# A helical minibinder against a Legionella SnoaL-like protein

A phenylalanine projects from a strand of the target, a SnoaL-like domain-containing protein from Legionella, and two helices of a 63-residue minibinder meet over its ring. All structures and binding effects described here are computed predictions, and experiments might show something different.

Target sequence: MQLKQLTVAQQLFKRFCYGYNERDLNYLRSLFSNDITMWGTGIEDYRIGTAQIEEQFLRDWQQYDDSQIKLLTFSPIPPNSYWASALCEVQIWIESKNYDFQNLRGTICIDLENDVWKITHLHISFPRY

Starting binder sequence: MEELLRRMEEKIRKIPDPSDAKSLMSMLERMRELAKGGNEDSKEMRKLIRFIIFMLRIMNPPN

Predicted starting complex, target first:
């Protein structure tokens, strides 16, 4: 029996989580379109282009000493969709103590650029109460 | 410091999700430990304050 196959968008979502968890900007940049945009978790966190997104990630990494995005489940999507969405947990560390937060949602959009699939949009959110 | 901790606790207790509320309360209790130990000006205290304020702004619990 073959394992359930992830879509291209779902594979890129997992690669994004890996790159962010490793704090590997070169790896992350390789996944991104030059024209990528992102909504981050803050109210004024719309980012245009890889430079602004990388700057946002560097600011994130100043807020905690380490972090791990744990992907829990993908939202169901039609085959060959140009997007993927997932529910995640995030674990953060401050001075060697860790704290867990639930209900992180992420969505990515992808497109084919010069025969390479690239992330063209990121949307990351926590619920508001 | 005591006023800040009280205000943070009030907001955290209004967060409906018990898991996220528990994690923020754990951070607040760590802040209390640091204050009791004379470490109110520590690097850890500053990071905790900044992170809790950031999360509360995102989650926007009612006053």
């Amino acid at each position: 029996m073959q394992l359930k196959q992830l879509t291209v968008a779902q594979q890129l979502f997992k690669r994004f989580c890996y790159g962010y968890n490793e704090r590997d900007l070169n790896y992350l940049r390789s996944l991104f379109s030059n024209d990528i945009t992102m909504w981050g978790t803050g109210i004024e966190d719309y980012r245009i282009g890889t430079a602004q997104i990388e700057e946002q990630f560097l600011r994130d990494w100043q807020q905690y000493d380490d972090s791990q995005i744990k992907l829990l489940t993908f939202s169901p999507i039609p085959p060959n969709s140009y997007w993927a969405s997932a529910l995640c947990e995030v674990q953060i560390w401050i001075e060697s103590k860790n704290y867990d937060f639930q209900n992180l949602r992420g969505t990515i959009c992808i497109d084919l650029e010069n025969d390479v699939w690239k992330i063209t949009h990121l949307h990351i959110s926590f619920p508001r109460y | 410091m005591e006023e800040l901790l009280r205000r943070m606790e009030e907001k955290i207790r209004k967060i409906p999700d018990p898991s996220d509320a528990k994690s923020l309360m754990s951070m607040l209790e760590r802040m209390r430990e640091l204050a009791k130990g004379g470490n109110e000006d520590s690097k850890e205290m500053r990071k905790l304050i900044r992170f809790i304020i950031f999360m509360l702004r995102i989650m926007n619990p009612p006053n």

That phenylalanine is target F101. Binder helix 2 follows the target from K97 to Q102, while helix 3 covers target Y64, I92 and I94 and reaches F126. Binder loops rest against target Y129. Each variant is made from, and compared with, the parent sequence, meaning the best design up to that point.

## The helices over target I94 and F101

The first variant combines L48V and F51H in helix 3 and is predicted to be strongly deleterious. In the parent, binder L48 touches target I94, and binder F51 lies among target Y64, I92, I94 and F101. The variant cannot be placed reliably on the target. A smaller aliphatic group and a more polar ring probably cover this hydrophobic patch poorly, though their effects cannot be separated.

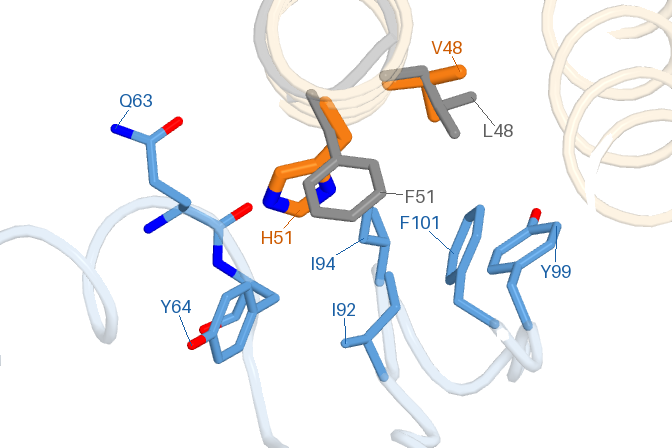
F51H and L48V, overlaid on the parent pose near target Y64, I92, I94 and F101, with old side chains gray, new ones orange and target residues blue. Only one of the repeated predictions is pictured each time, with dashes for its possible hydrogen bonds; a bond that most other predictions lack is treated as absent in the text.

Pairing D20G in helix 2 with E44Y in helix 3 is predicted to be deleterious. Binder D20 rests on target F101 and Q102 and hydrogen-bonds to the Q102 backbone, whereas glycine only grazes F101. The tyrosine keeps position 44 against target E95 and adds I94. Lost side-chain contacts and glycine's low helix propensity are plausible costs, but the tyrosine may also contribute.

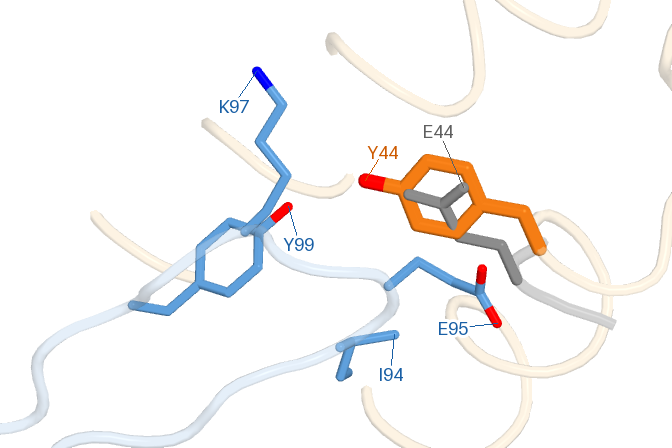
E44Y beside target I94, E95, K97 and Y99.

On its own, L48M is predicted to be deleterious. Methionine retains the leucine's contact with target I94 and extends to Y99, but binder M27 loses its packing against target I92 and F101. The longer side chain may disturb the way the neighbouring helices share this surface.

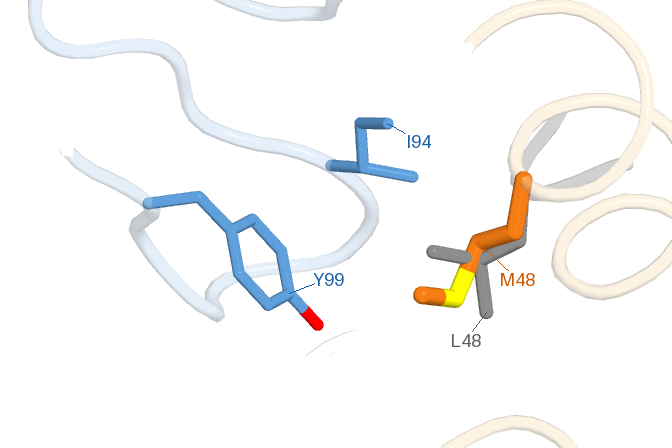
L48M with target I94 and Y99.

The loop mutation E40A is predicted to be neutral and is not retained. Neither glutamate nor alanine makes a lasting contact with the target, which probably explains why removing the charge matters so little.

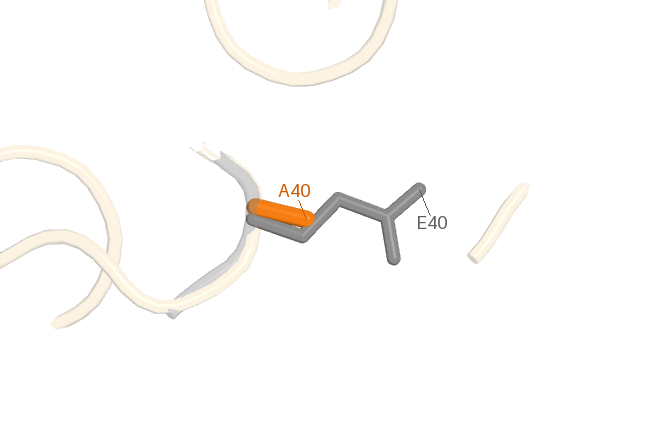
E40A, with no target residue close enough to be drawn.

For E44K with F51Y, both in helix 3, the prediction is strongly deleterious. The parent's contacts, from position 44 to target E95 and from position 51 to the hydrophobic patch, give way to an uncertain binding arrangement. Lysine might seem a good partner for E95, so the cost of burying a tyrosine hydroxyl is a tempting explanation, but neither mutation is tested alone.

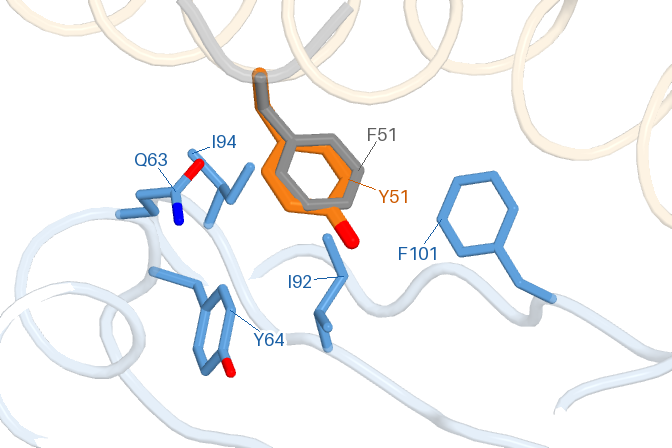
F51Y among target Q63, Y64, I92, I94 and F101.

## The rim at target E95, K97 and Y99

R30G, in helix 2, is predicted to be deleterious. The arginine lies against target K97 despite their shared positive charge, and glycine removes the packing along with any repulsion. Binder S26 also loses target Y99, and a new salt bridge from binder E44 to target K97 does not make up the difference. The arginine's packing and helix propensity appear to outweigh its awkward charge.

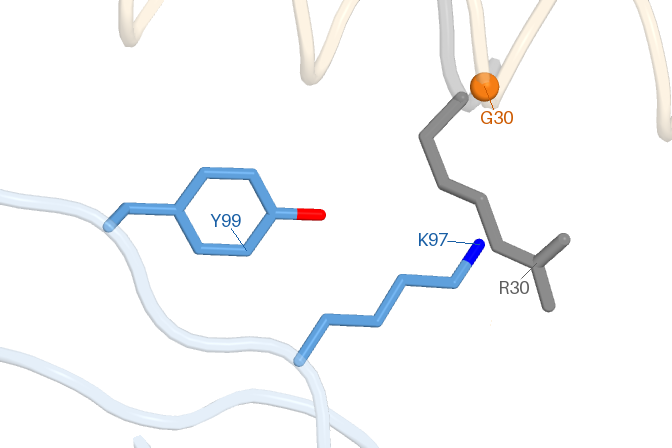
R30G near target K97 and Y99.

Combining K47L with F51Y is predicted to be strongly deleterious. From helix 3, binder K47 forms salt bridges with target D65 and E95 and leans on I94. Leucine cannot supply those charge pairs, and no dependable bound structure emerges. Both variants containing F51Y behave this way, which casts suspicion on the hydroxyl without isolating it.

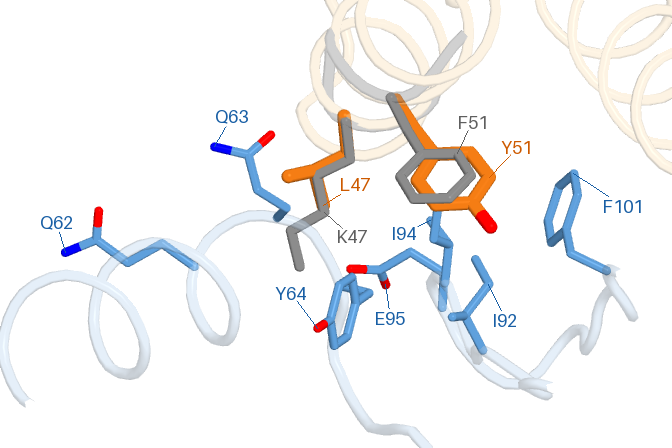
F51Y and K47L, overlaid on the parent pose near target Y64, I92, I94, E95 and F101.

Together, S26M in helix 2 and L48H in helix 3 are predicted to be neutral. Methionine stays against target Y99, while histidine keeps target I94 and adds packing and a hydrogen bond to Y99. Elsewhere, binder D20 loses its packing with target F101 and Q102, and binder M27 leaves target I92. Gains and losses may cancel, and the parent sequence stands.

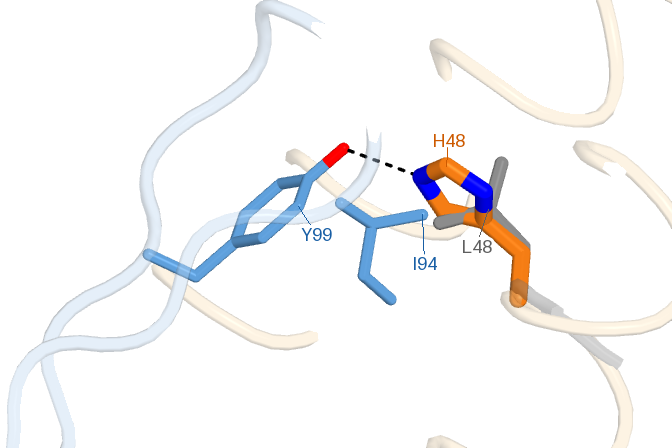
L48H alongside target I94 and Y99.

The conservative mutation E44D is predicted to be strongly deleterious. Both side chains touch target E95, but aspartate, shorter by one methylene, brings its negative charge close to the target carboxylate. Binder K47 also loses its salt bridge to E95, and binder F51 loses target I94. Charge repulsion is a likely cause, perhaps compounded by aspartate's weaker preference for helices.

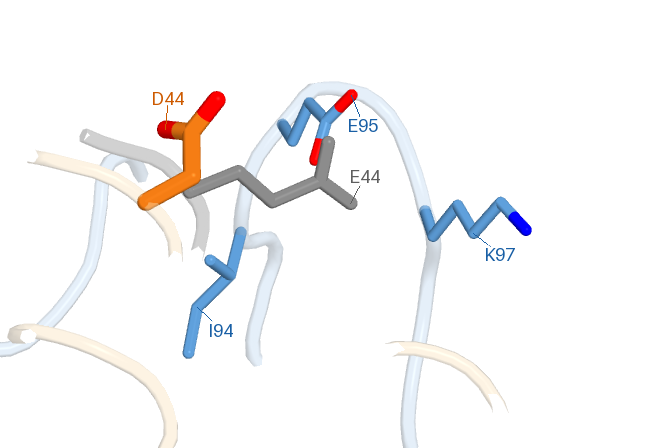
E44D next to target I94, E95 and K97.

S26E in helix 2, with N60V in the C-terminal loop, is predicted to be beneficial, and both mutations enter the parent sequence. Glutamate meets target Y99 as serine does, while valine gives up the asparagine's faint contact with target R128 and Y129. Nearby, binder M59 gains target F126 and binder P61 gains target R128. A more stable helix or a resettled loop could be responsible, since the mutated residues' own contacts explain little.

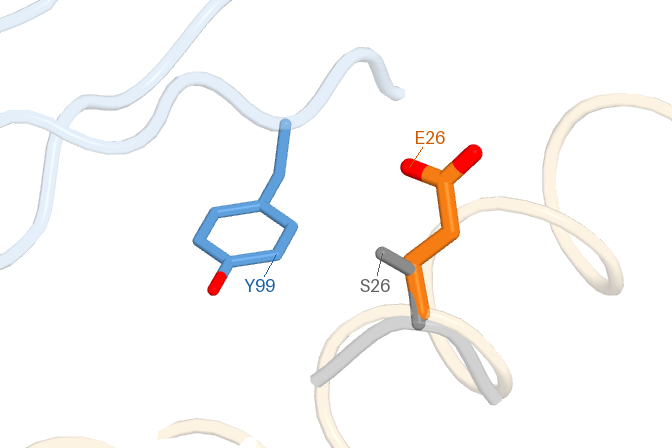
S26E against target Y99.

## The target Q102 backbone and the neighbouring strands

D20N is predicted to be beneficial and is carried forward. In the current parent, the aspartate touches target Q102 and hydrogen-bonds to its backbone. Asparagine preserves both interactions and adds packing against target F101, although binder E26 slips away from target Y99. A neutral amide of nearly the same size is probably easier to bury beside an aromatic ring, and it can donate as well as accept hydrogen bonds.

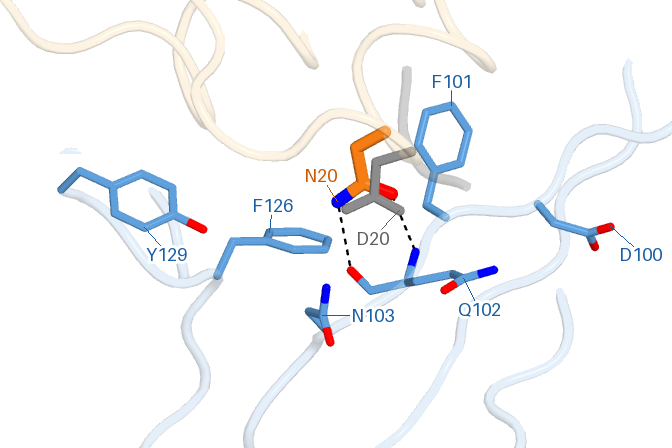
D20N with target D100, F101, Q102 and N103.

A variant carrying P16A and N20S is predicted to be deleterious. In the loop before helix 2, alanine maintains the proline's contact with target Y129. Serine still touches target F101 but loses both the packing and the backbone hydrogen bond at Q102. It may be too short to span these residues, though a loop loosened by the loss of proline could share the blame.

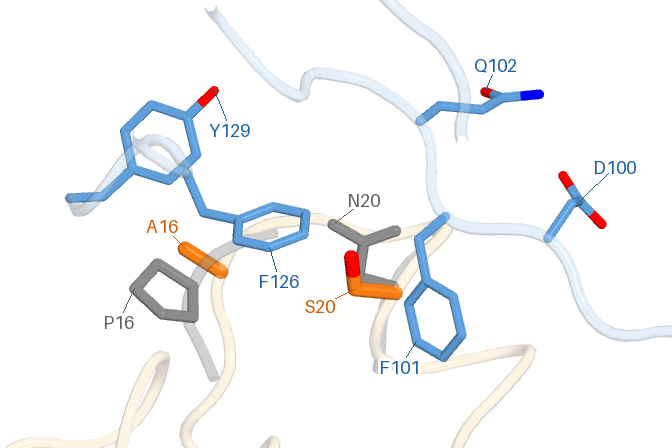
N20S and P16A near target F101, Q102 and Y129.

Repeated in the updated parent, E44D is again predicted to be strongly deleterious. Aspartate once more puts its charge near target E95, this time without the loss of a binder K47 salt bridge. The close approach of like charges is common to both backgrounds, making it the more convincing explanation.

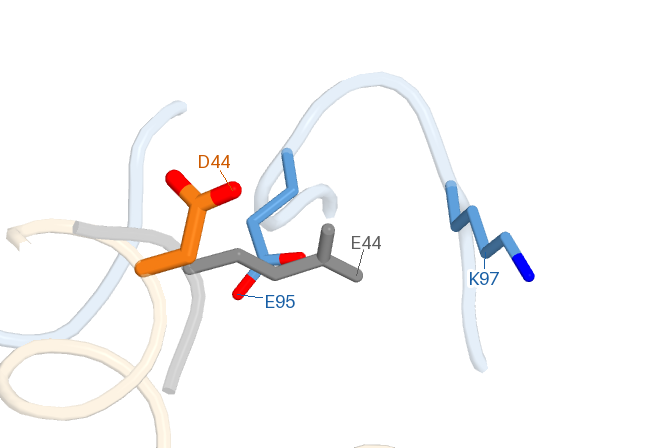
E44D beside target E95 and K97.

The single mutation F51T is predicted to be deleterious. Threonine hydrogen-bonds to target Q63 and stays against Y64, but it no longer reaches I92, I94 or F101. Binder M27 picks up target I92 and F101 without making good the loss. This isolated change suggests that broad nonpolar coverage at position 51 is worth more than a polar bond at the edge of the patch.

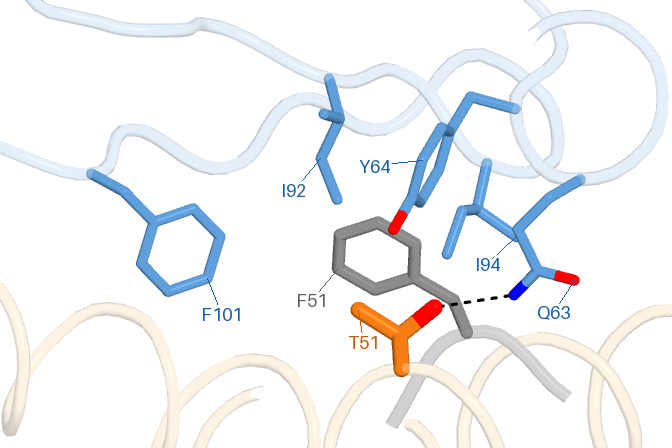
F51T among target Q63, Y64, I92, I94 and F101.

Introducing N20Q and L48K together is predicted to be strongly deleterious. Glutamine keeps target F101 and the bond to the Q102 backbone, but trades packing with Q102 for F126. Lysine remains on target I94 and both touches and hydrogen-bonds to Y99. These contacts do not account for so large an effect. Placing a charge beside I94, or fitting a longer amide at position 20, may carry the cost.

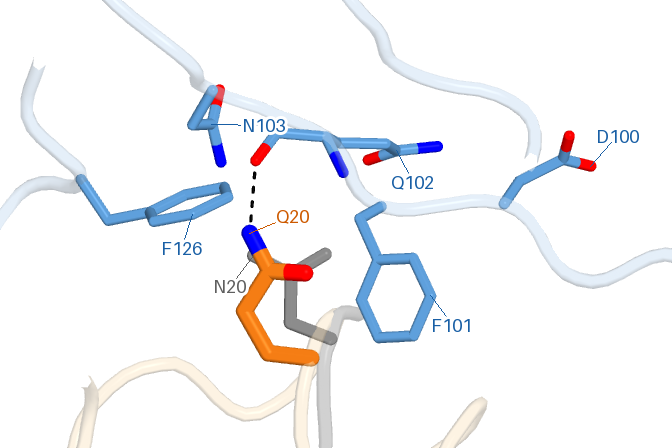
N20Q with target F101, Q102 and F126.

## The target loops at T41, F126 and Y129

The prediction for S19A in helix 2 with F54W in helix 3 is neutral, and neither is kept. Alanine settles against target Q102, which the serine only brushes. Tryptophan gives up the phenylalanine's contact with target Q63 and scarcely reaches T41, so the larger ring seems to add little useful surface.

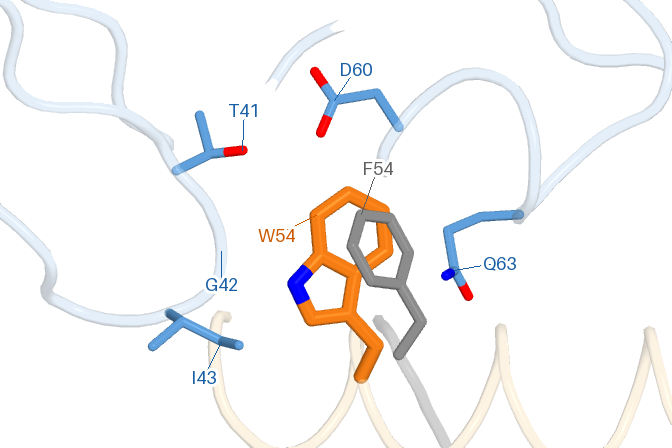
F54W near target T41, D60 and Q63.

M27V in helix 2 and M59L at the end of helix 3 are jointly predicted to be beneficial, and both join the parent sequence. Valine preserves the contact with target Y99, while leucine holds target F126 and adds F101. Binder M55 loses target F126, and binder F51 loses target Q63. Branched side chains have less flexibility to surrender than methionine, and leucine may fit well between the aromatic rings, but the credit belongs to the pair.

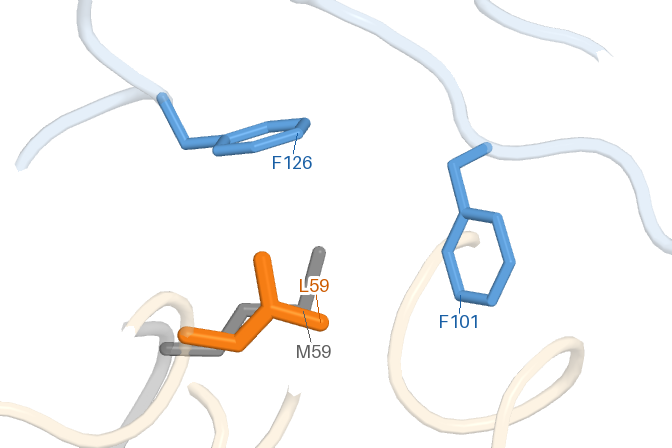
M59L with target F101 and F126.

P16H with S19A is predicted to be neutral, leaving the parent sequence unchanged. Histidine takes the proline's place against target Y129, and alanine touches target Q102 as serine does in this parent. These peripheral contacts appear to accept more than one kind of side chain.

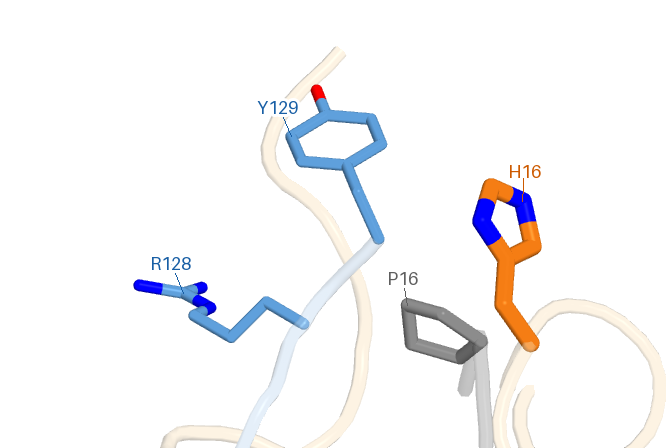
P16H beside target R128 and Y129.

## The interface as a whole

The best design carries D20N, S26E, M27V, M59L and N60V. It is predicted to be a large improvement on the starting binder, and its interface is modelled with confidence.

Final binder sequence: MEELLRRMEEKIRKIPDPSNAKSLMEVLERMRELAKGGNEDSKEMRKLIRFIIFMLRILVPPN

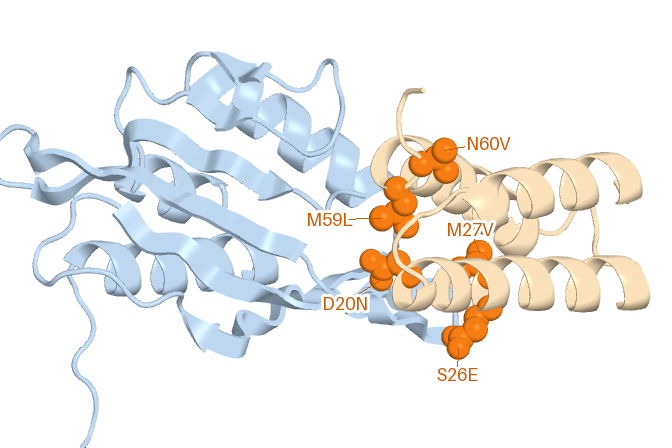
The final complex, with the target pale blue, the binder pale orange and side chains that differ from the start shown as orange spheres.

The predictions favor a nonpolar centre built on binder F51, whose ring spans target Y64, I92, I94 and F101. Binder L48 covers target I94 and Y99, while binder L24, M55, I58 and L59 extend the hydrophobic surface over target F101 and F126. At binder position 20, asparagine is the best residue tried, combining contact with target F101 and a hydrogen bond to the Q102 backbone.

At the rim, the favored design retains binder K47 between target D65 and E95, glutamate at position 44, and arginine at position 30. Binder E26 and V27 face target Y99, although they, like L59 and V60, are supported only as members of paired mutations. Binder positions 16, 19, 40 and 54 appear more tolerant.

The predictions argue against aspartate at binder position 44, threonine at 51, methionine at 48 and glycine at 30. With less certainty, because the evidence comes from pairs, they also disfavor polar rings at 51, loss of the lysine at 47, valine or lysine at 48, and side chains shorter or longer than asparagine at 20. On this surface, an added hydrogen bond is not expected to repay the loss of central hydrophobic packing.